Designing an antibody Fv against the Eaf protein of a Salmonella phage

The Eaf surface covered by this antibody spans helices, strands and loops, mixing aromatic and aliphatic side chains with acidic ones. Every structure here is modeled, and every verdict on binding is computed from it rather than measured.

Target sequence: MSNIDKLNDHELVDLKRDIERELKRRAEGPKITTYYVVSCITDAQHFTDMDCALRCLKRVTEDLMEWVAESPENRDYVNRCTGIVGAKLQVEEMNLDHFNMCVAEKYFDDICYPPETAQ

Starting Fv: VH: QVQLVQSGAEVKKPGASVKVSCKASGYLPNYDRINWMRQAPGQGLEWMGWIKPYDGETTYADKFQGRVTFTLDTSISTAYMELSRLRSDDTAVYYCARQPPSGSYRPGESFIWGQGTLVTVSS VL: DVVMTQSPLSLPVTLGQPASISCRSSQSLLNFRGNIKLHWYLQKPGQSPQLLIYLASNRDSGVPDRFSGSGSGTDFTLKISRVEAEDVGVYYCMQNFGLPLTFGQGTKLEIK

Here is the predicted structure of the unmutated complex.
Amino acid sequence: MSNIDKLNDHELVDLKRDIERELKRRAEGPKITTYYVVSCITDAQHFTDMDCALRCLKRVTEDLMEWVAESPENRDYVNRCTGIVGAKLQVEEMNLDHFNMCVAEKYFDDICYPPETAQ
Amino acid sequence: QVQLVQSGAEVKKPGASVKVSCKASGYLPNYDRINWMRQAPGQGLEWMGWIKPYDGETTYADKFQGRVTFTLDTSISTAYMELSRLRSDDTAVYYCARQPPSGSYRPGESFIWGQGTLVTVSS
Amino acid sequence: DVVMTQSPLSLPVTLGQPASISCRSSQSLLNFRGNIKLHWYLQKPGQSPQLLIYLASNRDSGVPDRFSGSGSGTDFTLKISRVEAEDVGVYYCMQNFGLPLTFGQGTKLEIK
Repeated sequence: MSNIDKLNDHELVDLKRDIERELKRRAEGPKITTYYVVSCITDAQHFTDMDCALRCLKRVTEDLMEWVAESPENRDYVNRCTGIVGAKLQVEEMNLDHFNMCVAEKYFDDICYPPETAQ
Repeated sequence: QVQLVQSGAEVKKPGASVKVSCKASGYLPNYDRINWMRQAPGQGLEWMGWIKPYDGETTYADKFQGRVTFTLDTSISTAYMELSRLRSDDTAVYYCARQPPSGSYRPGESFIWGQGTLVTVSS
Repeated sequence: DVVMTQSPLSLPVTLGQPASISCRSSQSLLNFRGNIKLHWYLQKPGQSPQLLIYLASNRDSGVPDRFSGSGSGTDFTLKISRVEAEDVGVYYCMQNFGLPLTFGQGTKLEIK
């Protein structure tokens, strides 16, 4: 016999929440998916496809180089913010449930960086 | 649509501490920042800092460094702000606000604000 | 810190007339990606702030086209072409070019 009849209402609400969380975890399993983050200074963008992320990294780096060349004030700002000038690409992981929520809310910017075409 | 619901109004004496909660109605995305602002009666908005859900990293405005602590309980999608050694000039409405990352379909500057929590500090 | 200065602080306006609010930053808000990190919020009475204009000139979803933002560098303007009763509240400019995030002092718009 469970000791459930000895719990107060608050404890019952907490137990229900814990049971529901555990059942969800079991149904989804420990699935991990990879995504890509391109960041520079204070900005970051997120991608599901590495080639999109690499195209973003190239553009961000070019923009930063042009910007720091425009004035000593821009160069000084970058030095104060990072201590290292440049953009970076990170490979990160999240569980599939969170990934699917990010897709539904359109957090990923793959469409902004299609394969380049001749102009 | 993720909404933020804050804990109720509080009345405190000088020298006490207050802890305001901020619960997301769904999930708390890893790369959003949870910002904390306050607004004294009849005054403008003042940024207190932020916390990142992904790693719990905090940034505090210099004015509040040493008196404020931001924490998270990601299991219940809730952020907390605790302000210690309260003074009468800490009387304000305290807001949490979710700041999503910028994207092609959503501006990162479109904060989603909680309803505010009035903290009154009086002797 | 980036100081944001709004003018006027109090703005009584007749219904149907235009309104204009100025915001000045202590330094340029143009970042390296070409984005002007200046934004406008409206706080209606008894409500939380809500975004009107992002990146100096873009209206947020659902914002009427009578609202427009302009400016670059350090001088920015929010215009309301025809003030309506629902426009009452306090208007704030905000910068997220750098930390700390800073707001202007606010402009209280009232119907006279």

Numbering is sequential along each chain. Binder residues are marked heavy or light, and all others belong to Eaf. Initially, light CDR-L1 covers the region around V60, L64 and W67, while heavy CDR-H1 and CDR-H3 meet H46, H98 and Y107. Each candidate modifies the running best, at first the starting Fv.

1. Q: Heavy R106 rests against Y107, and light N31 hydrogen-bonds to D43. What does heavy R106N + light N31D do?

A: The pair is predicted to diminish binding and is dropped. Heavy N106 still meets Y107, but the binder shifts and light D31 lies near D43. Repulsion between these carboxylates is a plausible cause, though neither substitution is tested alone.

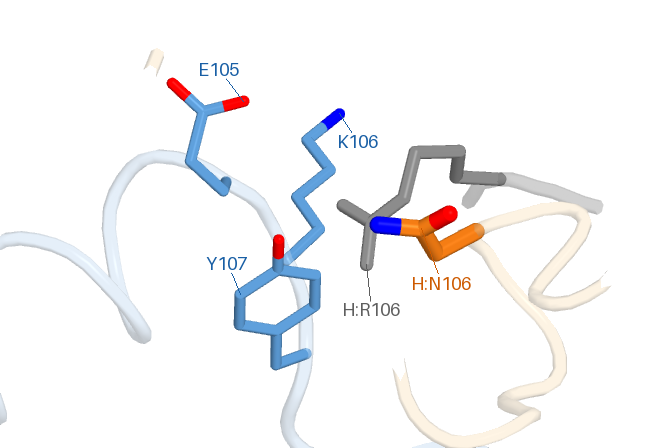
Heavy R106N near E105, K106 and Y107, with the old side chain gray, the new one orange and target residues blue. Each close-up shows one of several predicted models, with close polar atoms joined by dashes; the text counts only contacts that most of the models share.

2. Q: Heavy Y31 touches E92, and heavy R106 touches Y107. How does heavy Y31H + R106T fare?

A: Predicted binding is about the same, so the starting Fv stays. In a shifted pose, heavy H31 meets V37 and hydrogen-bonds to H46 and E92, while heavy T106 has no lasting contact. Gain and loss may cancel.

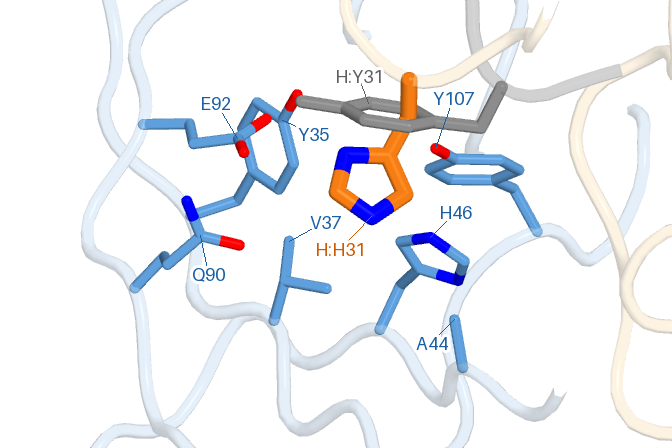
Heavy Y31H among target V37, H46 and E92.

3. Q: In CDR-H3, heavy R98 grazes Y107, and heavy P101 lies against H46 and Y107. What follows from heavy R98F + P101Y?

A: The calculation sees little difference, and neither is kept. Heavy F98 finds no steady partner, while heavy Y101 touches H46 and hydrogen-bonds to Y35 and E92. The binder moves and gives up contacts with M101 and I111, perhaps offsetting those bonds.

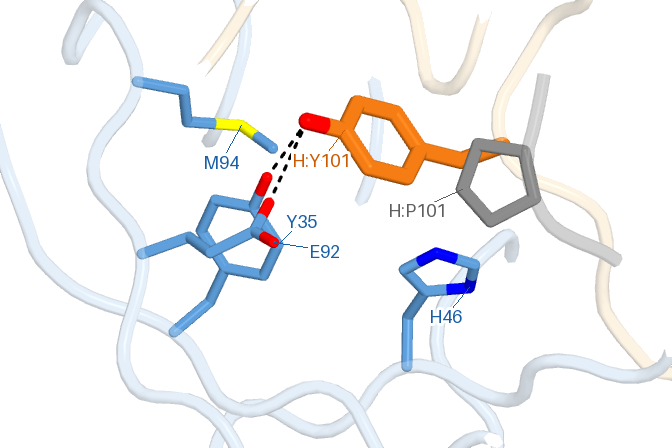
Heavy P101Y near Y35, H46 and E92, with the old binder overlaid on the new pose.

4. Q: Heavy S104 hydrogen-bonds to D109 through both backbone and side chain. What happens with the much bulkier heavy S104W?

A: Predicted binding holds level, and serine stays. Tryptophan retains the backbone bond and reaches I111 and C112, but heavy Y105 leaves I111 as the pose changes. One ring may simply be replacing another.

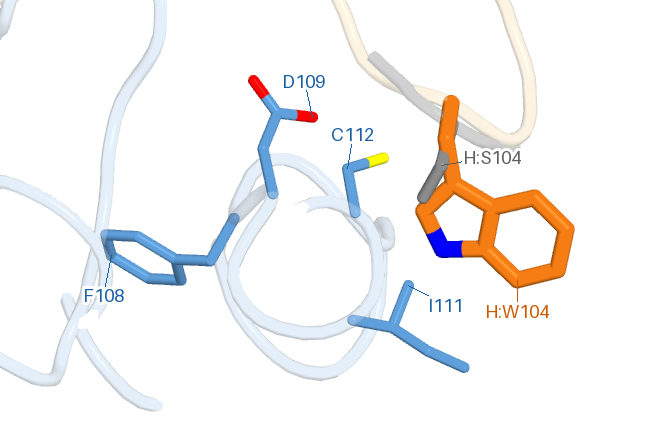
Heavy S104W beside target D109, I111 and C112.

5. Q: Heavy G103 brushes D109, while heavy Y105 leans on K106 and I111. How is heavy G103S + Y105F judged?

A: It is neither favored nor disfavored by the calculation, and is set aside. Heavy S103 gains a hydrogen bond to D109 as heavy S104 loses its backbone bond there, and heavy F105 only skims D109. The shifted binder seems to trade contacts without net benefit.

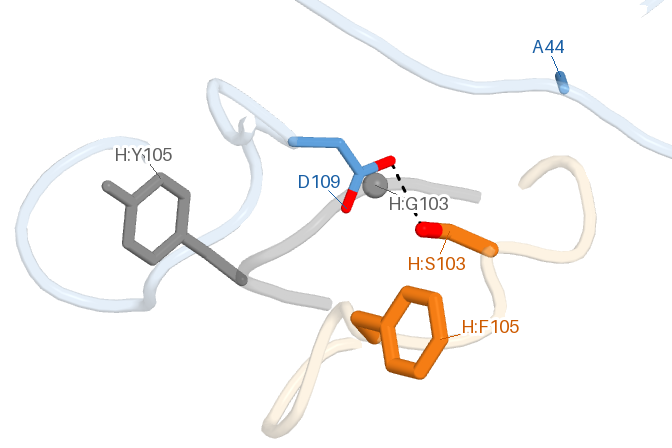
Heavy G103S + Y105F near A44 and D109, with the old binder overlaid on the new pose.

6. Q: Heavy N30, in CDR-H1, has no consistent contact with Eaf. What does heavy N30P do?

A: It is predicted to boost binding and enters the running best. Proline only grazes Y35, but the binder repositions and heavy R33 hydrogen-bonds to the T42 backbone. Because proline restricts backbone rotation, it may hold the loop in a useful shape.

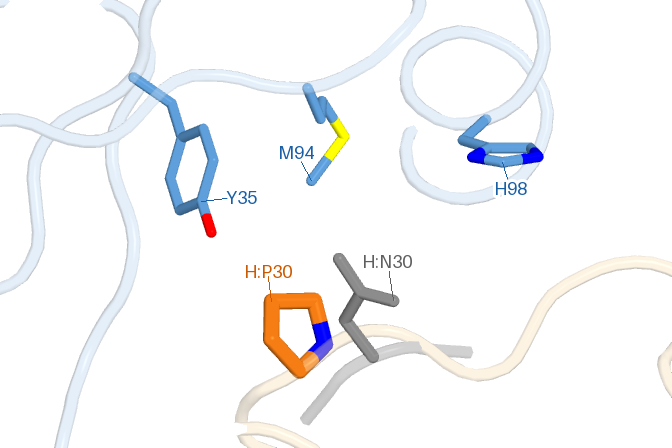
Heavy N30P near target Y35, M94 and H98.

7. Q: Light L30, in CDR-L1, makes glancing contact with W67. What comes of light L30M?

A: The prediction hardly moves, so leucine remains. Methionine touches W67 just as faintly, suggesting that either nonpolar side chain serves at this edge of the interface.

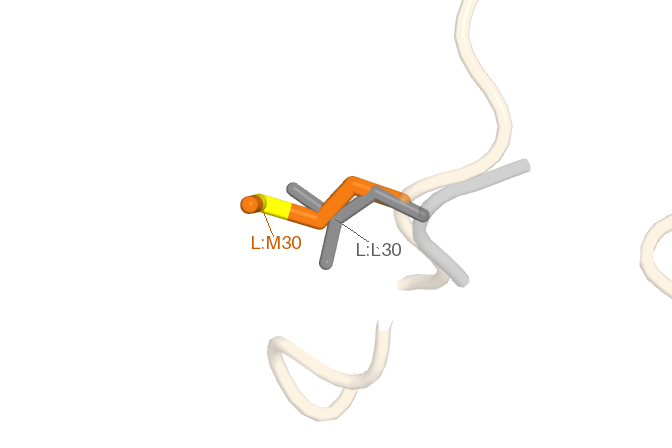
Light L30M, with no target residue close enough to draw.

8. Q: Light F97, in CDR-L3, sits against Y77. How does light F97T compare?

A: Computed binding is similar, and the running best stands. In a shifted pose, threonine still touches Y77 and also hydrogen-bonds to it, which may compensate for the lost ring.

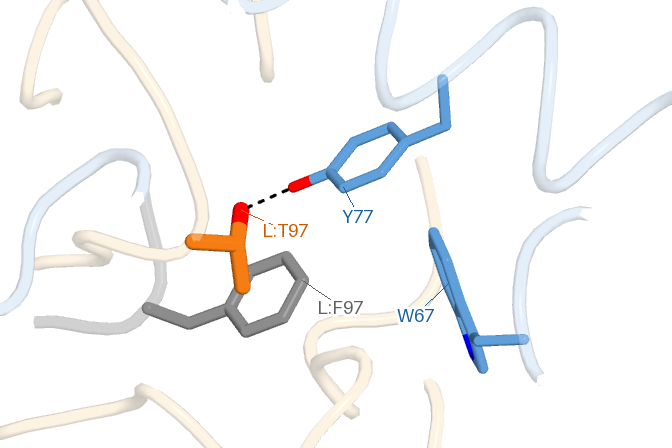
Light F97T beside target W67 and Y77.

9. Q: Heavy Y31 now touches V37, H46 and E92, hydrogen-bonding to the last, while heavy Q99 in CDR-H3 has no steady target partner. What about heavy Y31H + Q99E?

A: The calculation favors the pair, and both carry forward. Heavy H31 keeps H46 and the bond to E92, and heavy E99 makes no lasting contact. These contacts do not explain the gain, and neither substitution can take sole credit.

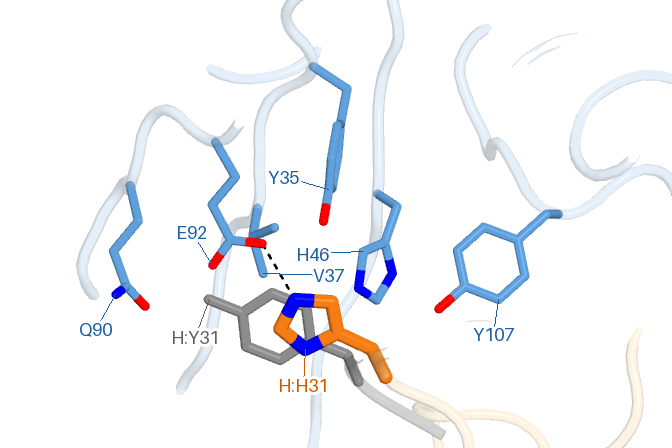
Heavy Y31H with target V37, H46 and E92.

10. Q: Heavy P100, in CDR-H3, does not consistently touch Eaf. What is the effect of heavy P100L?

A: Predicted binding is essentially unchanged, and proline stays. Leucine finds no partner either, so this side chain probably contributes little directly.

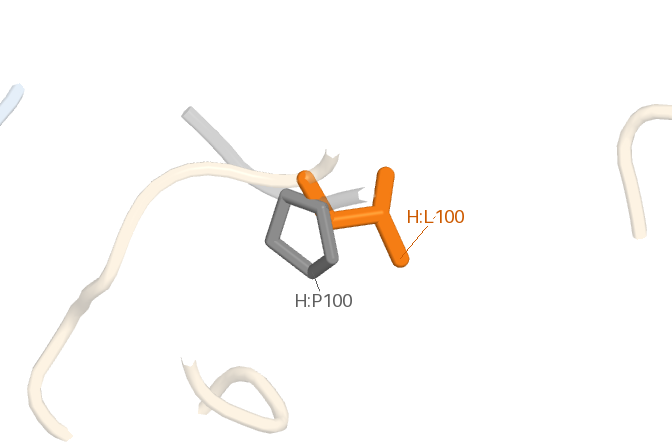
Heavy P100L, with no target residue near enough to show.

11. Q: Heavy P29, in CDR-H1, rests on Y107. How does heavy P29N turn out?

A: It roughly ties in the calculation and is not adopted. Asparagine hydrogen-bonds to H46 and Y107, but heavy Y27 leaves M101 and C102, and heavy H31 leaves H46. The polar gains may be paid for in lost packing.

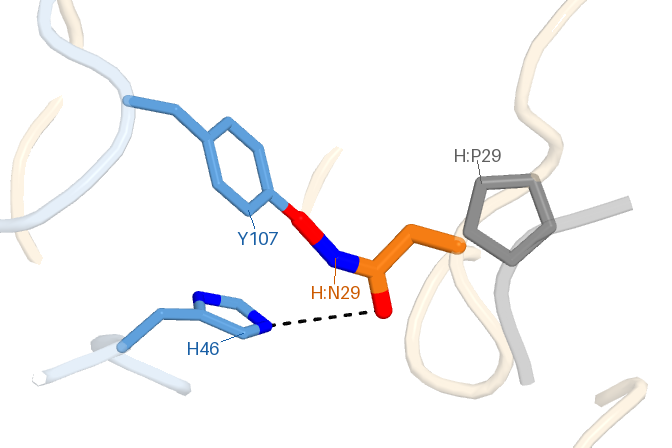
Heavy P29N near H46 and Y107, with the old binder overlaid on the new pose.

12. Q: Heavy P101 now lies against A44. What does heavy P101L bring?

A: It is slightly disfavored by the calculation, so proline remains. Leucine touches T42, D43 and A44 and forms a backbone hydrogen bond with A44, while heavy Y27 loses M101. Covering the charged D43 with a nonpolar group might carry a cost, but the cause is uncertain.

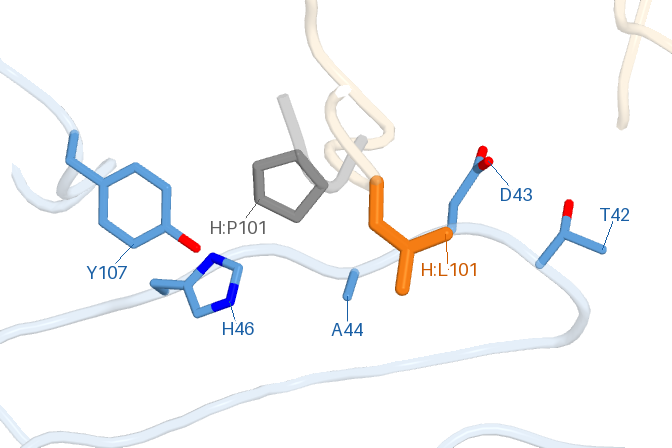
Heavy P101L beside target T42, D43 and A44.

13. Q: Light K37 forms a salt bridge with D43 in the starting Fv but has no stable contact in the running best. What happens with light K37I?

A: This substitution is predicted to diminish binding and is discarded. Isoleucine has no stable contact either, and elsewhere light F97 loses Y77. Local contacts offer no explanation, though lysine's charge may complement the acidic surface from a distance.

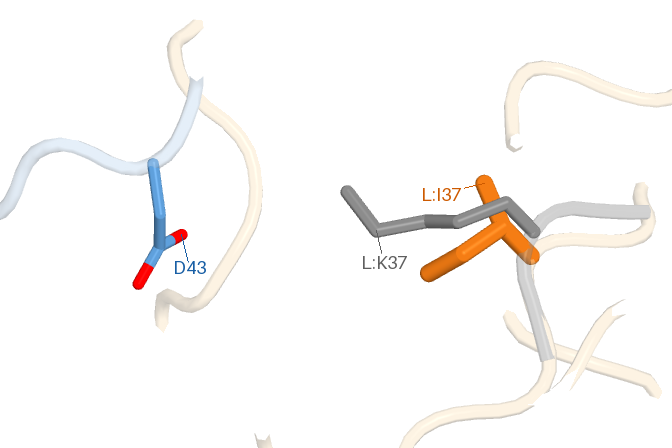
Light K37I near target D43.

14. Q: Heavy Y54, in CDR-H2, touches and hydrogen-bonds to E92. How does heavy Y54K fare?

A: The calculation has no clear preference, and tyrosine stays. Lysine forms a salt bridge with E92, apparently exchanging one polar interaction for another of similar worth.

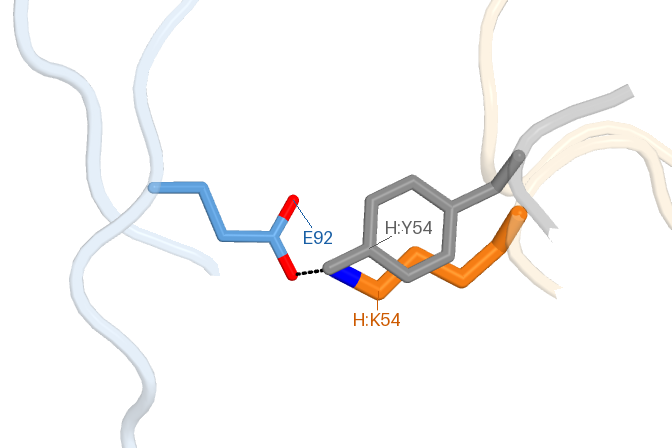
Heavy Y54K beside target E92.

15. Q: Heavy Y27 covers H98, M101 and C102, while heavy H31 touches H46 and bonds to E92. What results from heavy Y27H + H31D?

A: The pair is predicted to diminish binding greatly and is rejected. Heavy H27 retains only H98, while heavy D31 touches V37 and H46, hydrogen-bonding to the latter. Reduced nonpolar packing and an acid in place of E92's partner could both contribute.

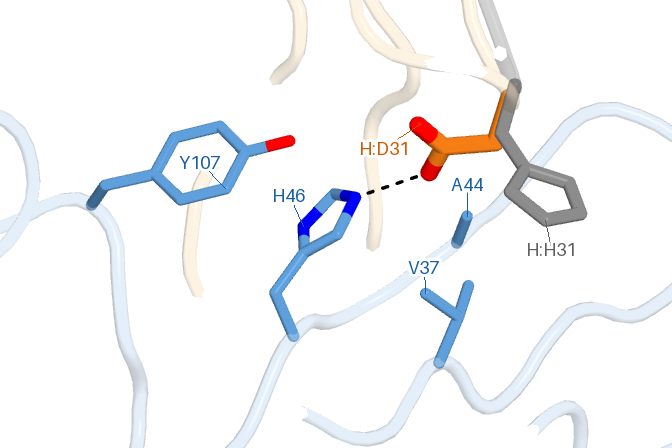
Heavy H31D near V37, H46 and Y107, with the old binder overlaid on the new pose.

16. Q: Heavy H31 still touches H46 and hydrogen-bonds to E92. What does heavy H31F do?

A: Favored by the calculation, it joins the running best. Phenylalanine gives up E92 and settles among Y35, H46, M94, C102, Y107 and F108, while heavy P30 gains C102 and Y107. Lacking the polar groups with which tyrosine and histidine engage E92, this ring probably suits the largely hydrophobic pocket better.

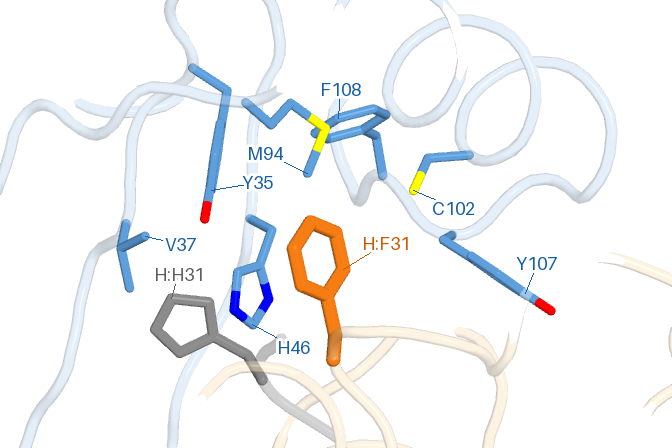
Heavy H31F among target Y35, H46, M94, C102, Y107 and F108.

The overall best is candidate 16, which carries heavy N30P + Y31F + Q99E relative to the start. It is predicted to bind far better than the starting Fv, with moderate confidence in the modeled interface.

Final Fv: VH: QVQLVQSGAEVKKPGASVKVSCKASGYLPPFDRINWMRQAPGQGLEWMGWIKPYDGETTYADKFQGRVTFTLDTSISTAYMELSRLRSDDTAVYYCAREPPSGSYRPGESFIWGQGTLVTVSS VL: DVVMTQSPLSLPVTLGQPASISCRSSQSLLNFRGNIKLHWYLQKPGQSPQLLIYLASNRDSGVPDRFSGSGSGTDFTLKISRVEAEDVGVYYCMQNFGLPLTFGQGTKLEIK

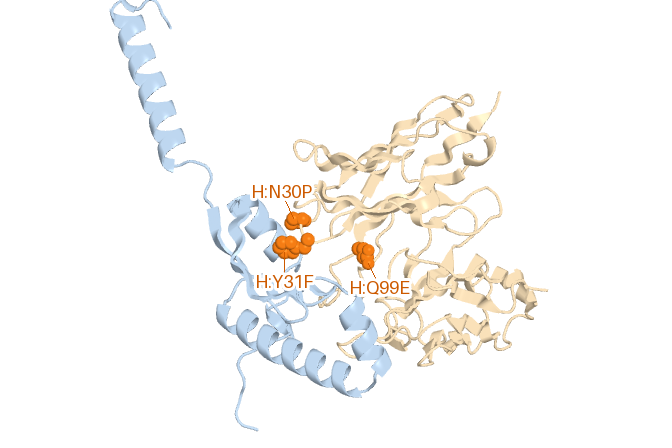
The final complex, with Eaf pale blue, the binder pale orange and the side chains of heavy N30P + Y31F + Q99E as orange spheres.

Against Eaf, the predictions favor a heavy CDR-H1 rich in rings: phenylalanine at heavy 31 for the pocket around M94 and F108, and proline at heavy 30 beside it. Heavy Y27 covers H98 and M101, and heavy P29 and heavy R106 meet Y107. Heavy CDR-H3 adds backbone hydrogen bonds to A44, Q45 and D109, while the separate value of heavy E99 is unknown.

On the other chain, the models place aromatic light F32 against V60, L64 and W67, and positive light R33 between D43 and D63, though neither position is varied. Light 97 accepts phenylalanine or threonine against Y77.

The predictions argue against swapping light K37 for isoleucine and, mildly, against leucine at heavy 101. Aspartate at light 31 or heavy 31 and histidine at heavy 27 also look risky, although each appears only in a pair. Extra hydrogen bonds tend to bring no predicted gain when packing is lost elsewhere.